Engineer: The target is the mRNA interferase YafO from Gammaproteobacteria: MGVSVTVHKDVEFHEVAIVYAKLLEHWKRTALLPSVFGRDGQWEHNSRTLDSNIYKLHIRMPDEIPWEKYKPQIDRYSDNYLVYVQHWMDSKSFQVISIMSPKAHELAKTSFLTELERRAEEFHSI

The starting binder is a nanobody, numbered sequentially along its chain: DVQLQESGGGLVQAGGSLRLSCAASGSTLGILLGGWWRQAPGKEREFVARITSSGVAKLADSVKGRFTISIDSAENTLALQMNRLKPEDTAVYYCFAILGDHYWGQGTQVTVSS

Here is the predicted structure of the unmutated complex.
Amino acid sequence: MGVSVTVHKDVEFHEVAIVYAKLLEHWKRTALLPSVFGRDGQWEHNSRTLDSNIYKLHIRMPDEIPWEKYKPQIDRYSDNYLVYVQHWMDSKSFQVISIMSPKAHELAKTSFLTELERRAEEFHSI
Amino acid sequence: DVQLQESGGGLVQAGGSLRLSCAASGSTLGILLGGWWRQAPGKEREFVARITSSGVAKLADSVKGRFTISIDSAENTLALQMNRLKPEDTAVYYCFAILGDHYWGQGTQVTVSS
């Protein structure tokens, strides 16, 4: 099973992004959910990010307390996002394009989503 | 099967030193990132230090210059060297580590007397 997760060159919190990319790879490969990973979704009312195949994963940062294992993924909300893209031609190829922390919800209401689209399009062009 | 075994806590006088150790067992995976947080009675848990397997460390402002964190990839072990300890460093110290998933140690008591 050839799941591959890379990290965009402009990603915030680069050292954390490298570690969390490996966690994302393990999760996609095995379905074993890390306790720092929470609700996974998209900006459902934003056609541009949807068209770019961008996902937002609620996360706990390394210096935060992770979720209890009994808490269902769908109920794990945070204000930090690991933003990743699934390649449109290769469903097993992903890239972490951003870590939005802190106040990810507020940042998502700005033009920062346009920057996420730019990073995603760079990954799709590979 | 992964366990984080903590050691090195205890009672020390202000100005003294302690070295905490956290060894991962039960996995063939190496620690990718790990560190400590602490909790004093009646207080919220607080970040102390973290380090990546590549050696990039971050310490809380309250311990910078006094604490040093290190990782021994061959032994799959984290260490926290705590120097010039103060009474406000008194807490239960919990190690955490990422190796496949996020894991916690049992906690070790550090008590600094004046």

Which site are we looking at?

Analyst: It combines the target's helical residues E15, V16, V19, Y20, K22, L23 and H26 with its loop residues L33 to V36, P62 to P66 and K69. All structures and outcomes here are computed, not measured. The starting nanobody has no reliable placement on the target. Each round is compared with the parent, the best design so far.

Engineer: What do I98→T and D101→N do in the binder's CDR3?

Analyst: The pair ranks lower, so the parent stays. One mutation makes a hydrophobic side chain smaller and polar, and the other removes a charge. Neither design docks convincingly, so contacts offer no explanation.

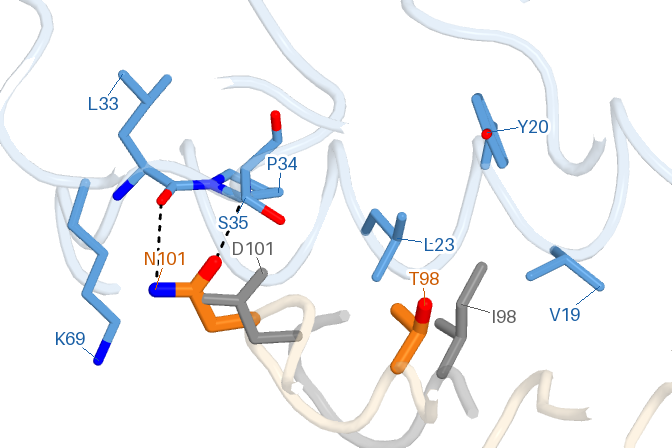
I98→T and D101→N near target V19, L23, S35 and K69, with old side chains gray, new ones orange and target residues blue. These views use one predicted model apiece and draw its polar contacts as dashes; the description keeps to bonds found in a majority of the models.

Engineer: And S53→A in CDR2 with H102→M in CDR3?

Analyst: This ranks higher and becomes the parent. A pose now emerges, with M102 against the target's V36, P62 and P66, while A53 makes no lasting contact. Flexible, nonpolar methionine plausibly suits that hydrophobic patch, though neither mutation is tested alone.

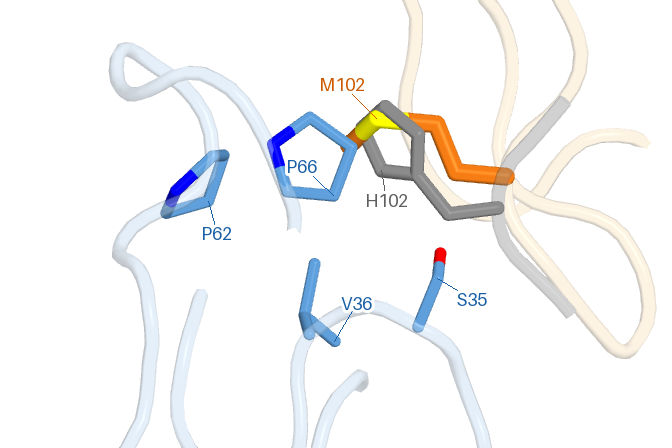
H102→M beside target V36, P62 and P66.

Engineer: What about K58→G in CDR2?

Analyst: The predicted effect is negative. Neither residue touches the target consistently, so contacts don't account for it. Glycine may loosen the backbone, or the positive charge may matter near the target's D63.

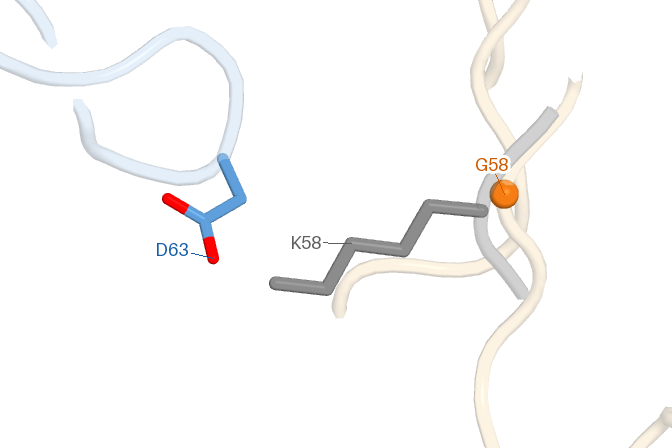
K58→G near target D63.

Engineer: How does I98→L fare?

Analyst: It ranks worse. Isoleucine rests against V19 and L23 on the target's helix, whereas leucine only grazes those two and Y20. The binder's R50 picks up contact with target P62, but the parent stays. Since the two side chains are equal in size, their branching seems to matter.

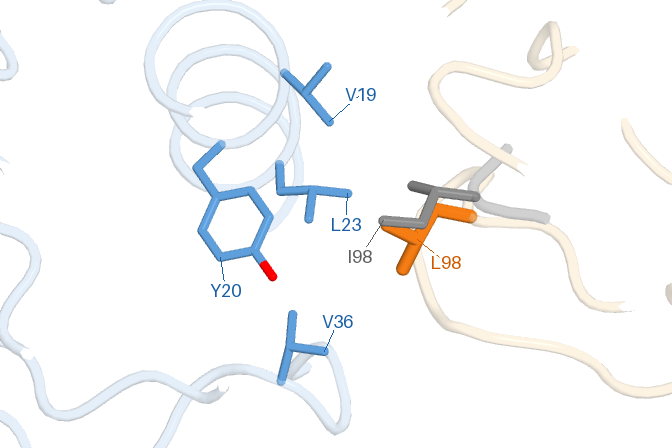
I98→L beside target V19, Y20 and L23.

Engineer: And I98→V?

Analyst: That ranks far lower. Isoleucine's packing against target V19 and L23 gives way to an uncertain pose. Valine keeps the branching but lacks a carbon, which suggests that reach matters too.

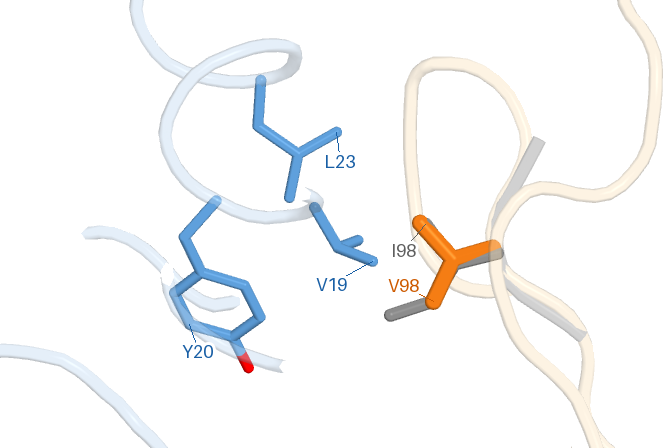
I98→V beside target V19, Y20 and L23.

Engineer: What comes of V56→H in CDR2 together with M102→F?

Analyst: They are predicted to diminish binding and are dropped. H56 lies against target E15, as valine does. F102 keeps target P66 but loses methionine's contacts with V36 and P62. That loss could be the cost, but either mutation may be responsible.

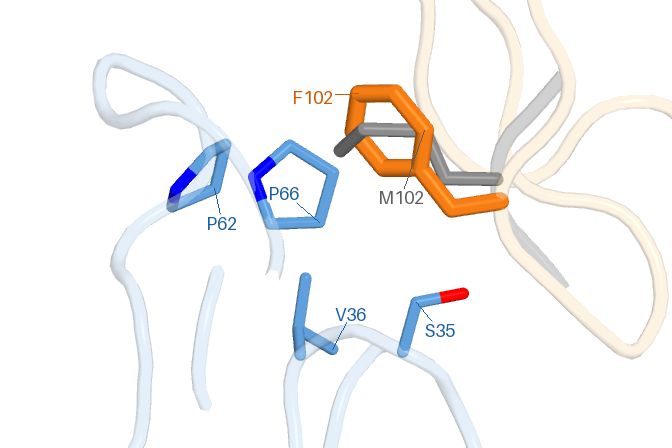
M102→F beside target V36, P62 and P66.

Engineer: What does V56→N do by itself?

Analyst: It ranks lower. Both side chains touch target E15, so the contacts leave the result unexplained. Valine may be a better partner for the nonpolar stem of that glutamate.

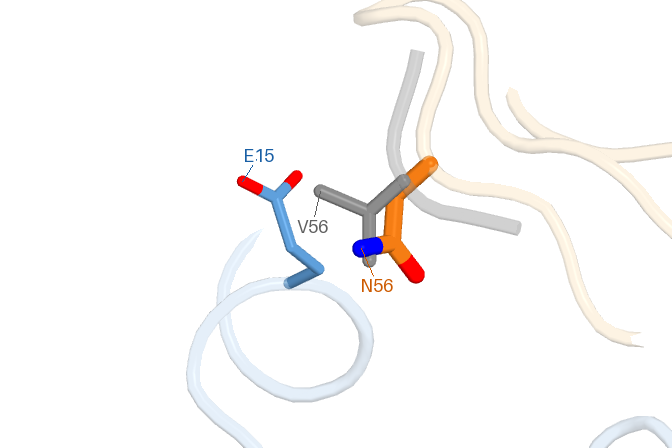
V56→N beside target E15.

Engineer: How about D101→S?

Analyst: The predicted effect is strongly negative. Aspartate sits against target P34 and hydrogen-bonds to both the backbone and side chain of S35. With serine, the binder has no dependable pose. The carboxylate probably anchors CDR3 to this loop in a way that a short, neutral hydroxyl cannot.

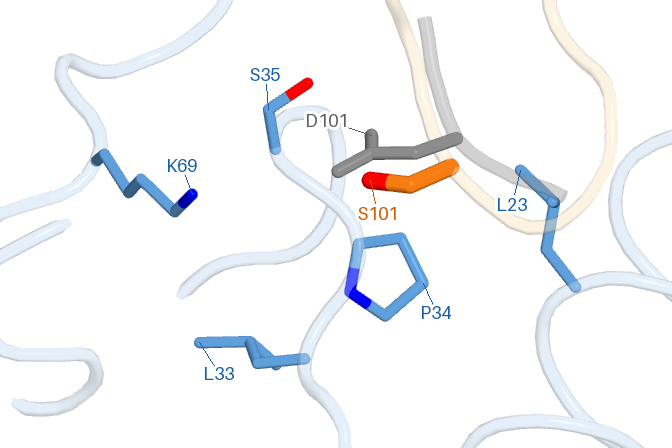
D101→S near target P34, S35 and K69.

Engineer: What happens with S54→R and V56→P in CDR2?

Analyst: Together they rank worse. In the parent, S54 hydrogen-bonds to target E15 and V56 leans on it, but the variant's placement is uncertain. Arginine could pair with glutamate in principle, yet its bulk, or proline's backbone constraint, may upset the loop.

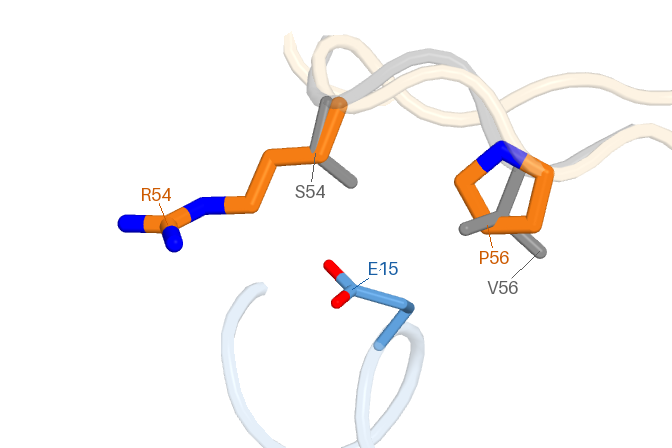
S54→R and V56→P near target E15.

Engineer: And L33→P in the binder's CDR1?

Analyst: It ranks far worse. The leucine spans the target's helix and loop, touching V19 and P62, and with proline no clear pose remains. Proline is shorter and lacks a backbone NH, so both packing and local structure may suffer.

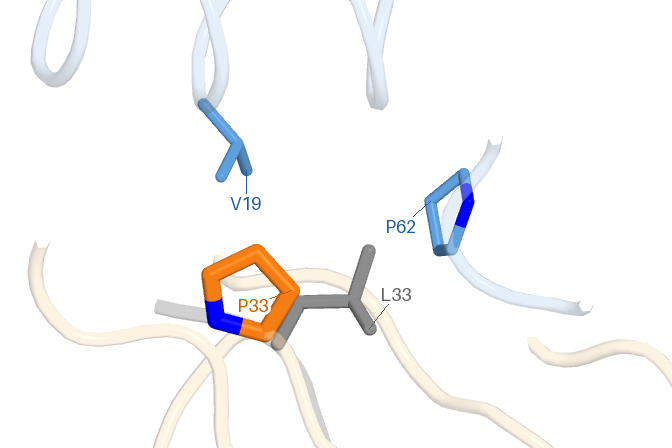
Binder L33→P, laid onto the earlier design's pose, beside target V19 and P62.

Engineer: What does G100→Y do in CDR3?

Analyst: It ranks far higher and becomes the parent. Glycine only brushes target L23 and H26, while tyrosine settles against H26. The binder's R50 also gains contact with target P62, and its T52 with E15. A side chain here may fill a gap or steady the loop.

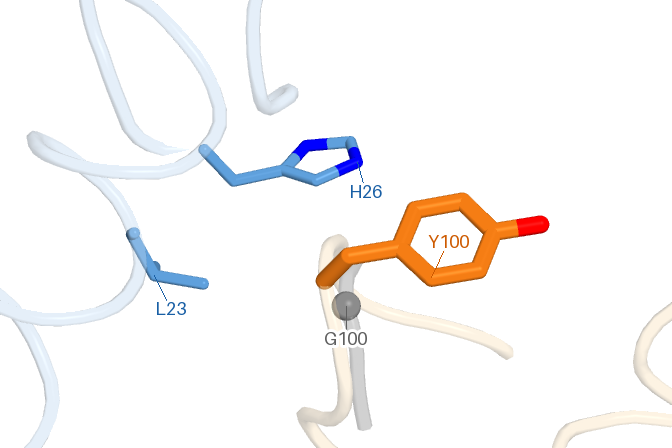
G100→Y beside target L23 and H26.

Engineer: What about Y100→S?

Analyst: The ranking is about level, so tyrosine stays. Serine also touches target H26. Elsewhere, binder R50 forms a salt bridge with D63, and S54 hydrogen-bonds to E15 as T52 loses contact with it. The ring appears dispensable, and the earlier gain may come mostly from replacing glycine.

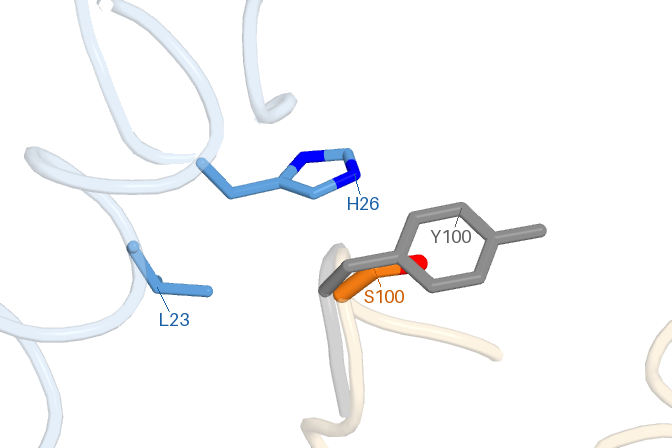
Y100→S beside target L23 and H26.

Engineer: How does I98→V fare in this parent?

Analyst: It ranks lower. Valine holds target L23 but loses V19, while at target E15 a hydrogen bond from S54 replaces T52's packing. The pose survives this time, but valine again looks too short.

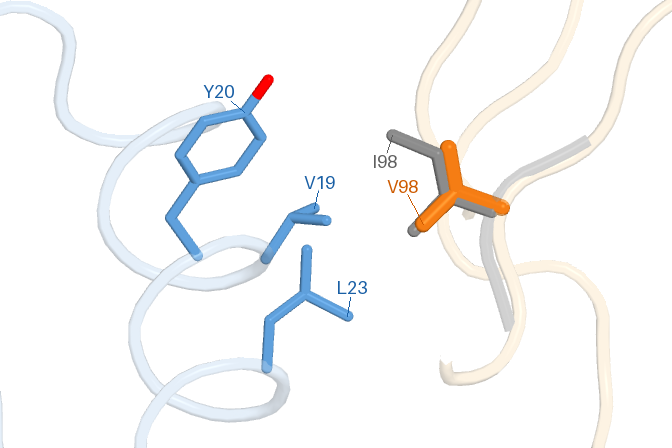
I98→V beside target V19, Y20 and L23.

Engineer: And R50→P with T52→V in CDR2?

Analyst: The pair is predicted to diminish binding sharply. P50 keeps arginine's contact with target P62 and adds D63, while position 52 shifts from target E15 to V19. However, the binder's W37 loses D63 and E64, and its I98 loses V19. The interface seems to shift, and the blame cannot be assigned to one mutation.

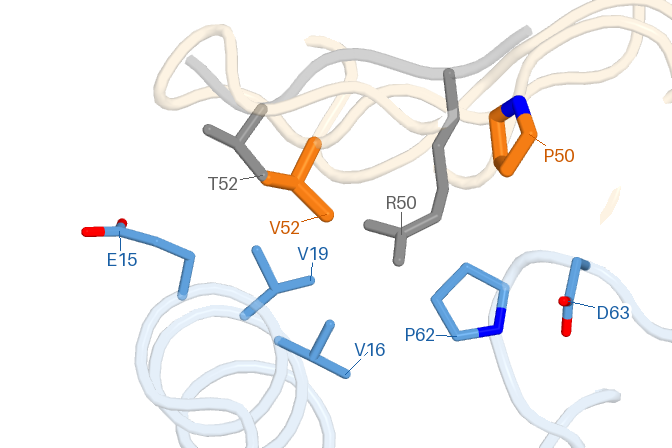
R50→P and T52→V near target E15, V19, P62 and D63.

Engineer: What about L32→S in CDR1 with F96→K at the base of CDR3?

Analyst: They rank far lower. Leucine covers target V19 and K22, but serine reaches only V19. K96 hydrogen-bonds to the backbone of target P62, which phenylalanine just skims, and S54 again replaces T52 at target E15. Lost hydrophobic surface, or a partly buried lysine, may outweigh the new bonds.

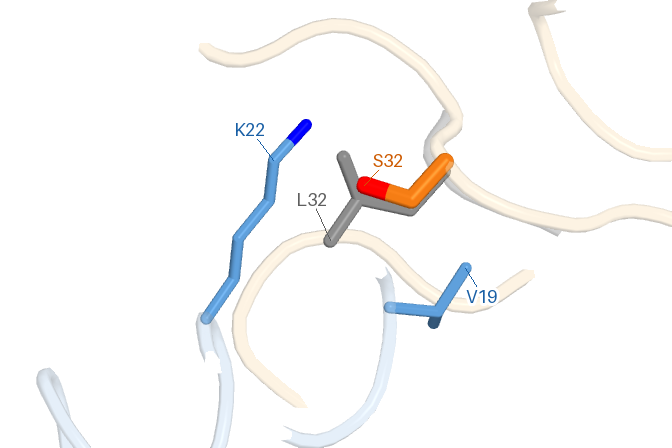
L32→S beside target V19 and K22.

Engineer: What is the outcome of M102→Y?

Analyst: It is predicted to boost binding greatly and becomes the parent. In the previous parent, methionine touches only target P66. Tyrosine covers V36, P62 and P66 and hydrogen-bonds to the P62 backbone, while the binder's framework residues R45 and W104 gain contact with target I65. The hydroxyl may hold the ring in place, which phenylalanine cannot do, although that variant has a different parent and a second mutation.

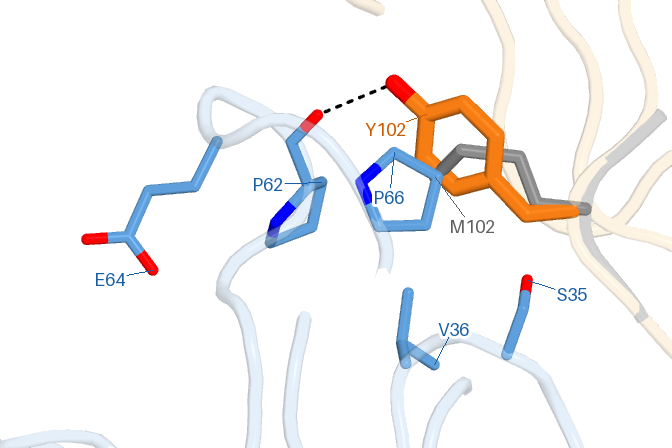
M102→Y beside target V36, P62 and P66.

Engineer: And L33→V in the binder?

Analyst: It ranks worse. Valine keeps target V19 but misses P62, and the binder's Y102 loses its packing against P62 as well. As with proline, a shorter side chain seems unable to span helix and loop.

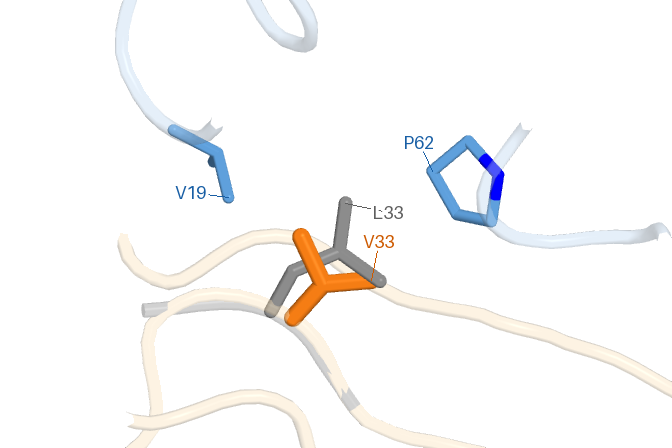
Binder L33→V beside target V19 and P62.

Engineer: Which design is best overall?

Analyst: The one carrying S53→A, G100→Y and H102→Y, which ranks far above the start and has a confidently predicted interface: DVQLQESGGGLVQAGGSLRLSCAASGSTLGILLGGWWRQAPGKEREFVARITASGVAKLADSVKGRFTISIDSAENTLALQMNRLKPEDTAVYYCFAILYDYYWGQGTQVTVSS

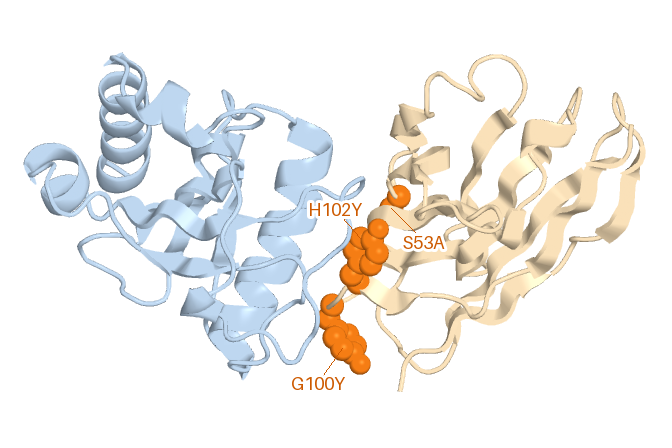
The final complex, with the target pale blue, the binder pale orange and side chains that differ from the start as orange spheres.

Engineer: What does this target want from a binder?

Analyst: The predictions favor hydrophobic cover for the target's V19, supplied by the binder's L32, L33 and I98. Leucine at 33 also reaches P62, and isoleucine at 98 reaches L23. In CDR3 they favor a side chain at 100 against target H26, with tyrosine and serine about equal. Aspartate at 101 hydrogen-bonds to target S35 and, in the final model, forms a salt bridge with K69. Tyrosine at 102 combines packing against the target's V36, P62 and P66 with a backbone hydrogen bond.

Around this core, the binder's framework residues W37, R45, F47 and W104 cover the target's D63 to P66. In CDR2, T52 and V56 meet target E15, R50 meets P62, and K58 forms a salt bridge with D63.

The predictions disfavor shortening binder position 33, shortening or reshaping 98, serine at 101, asparagine at 56 and glycine at 58 or 100. Prolines in CDR2 and polar replacements at 32 and 96 also look unfavorable, though that evidence comes only from paired mutations.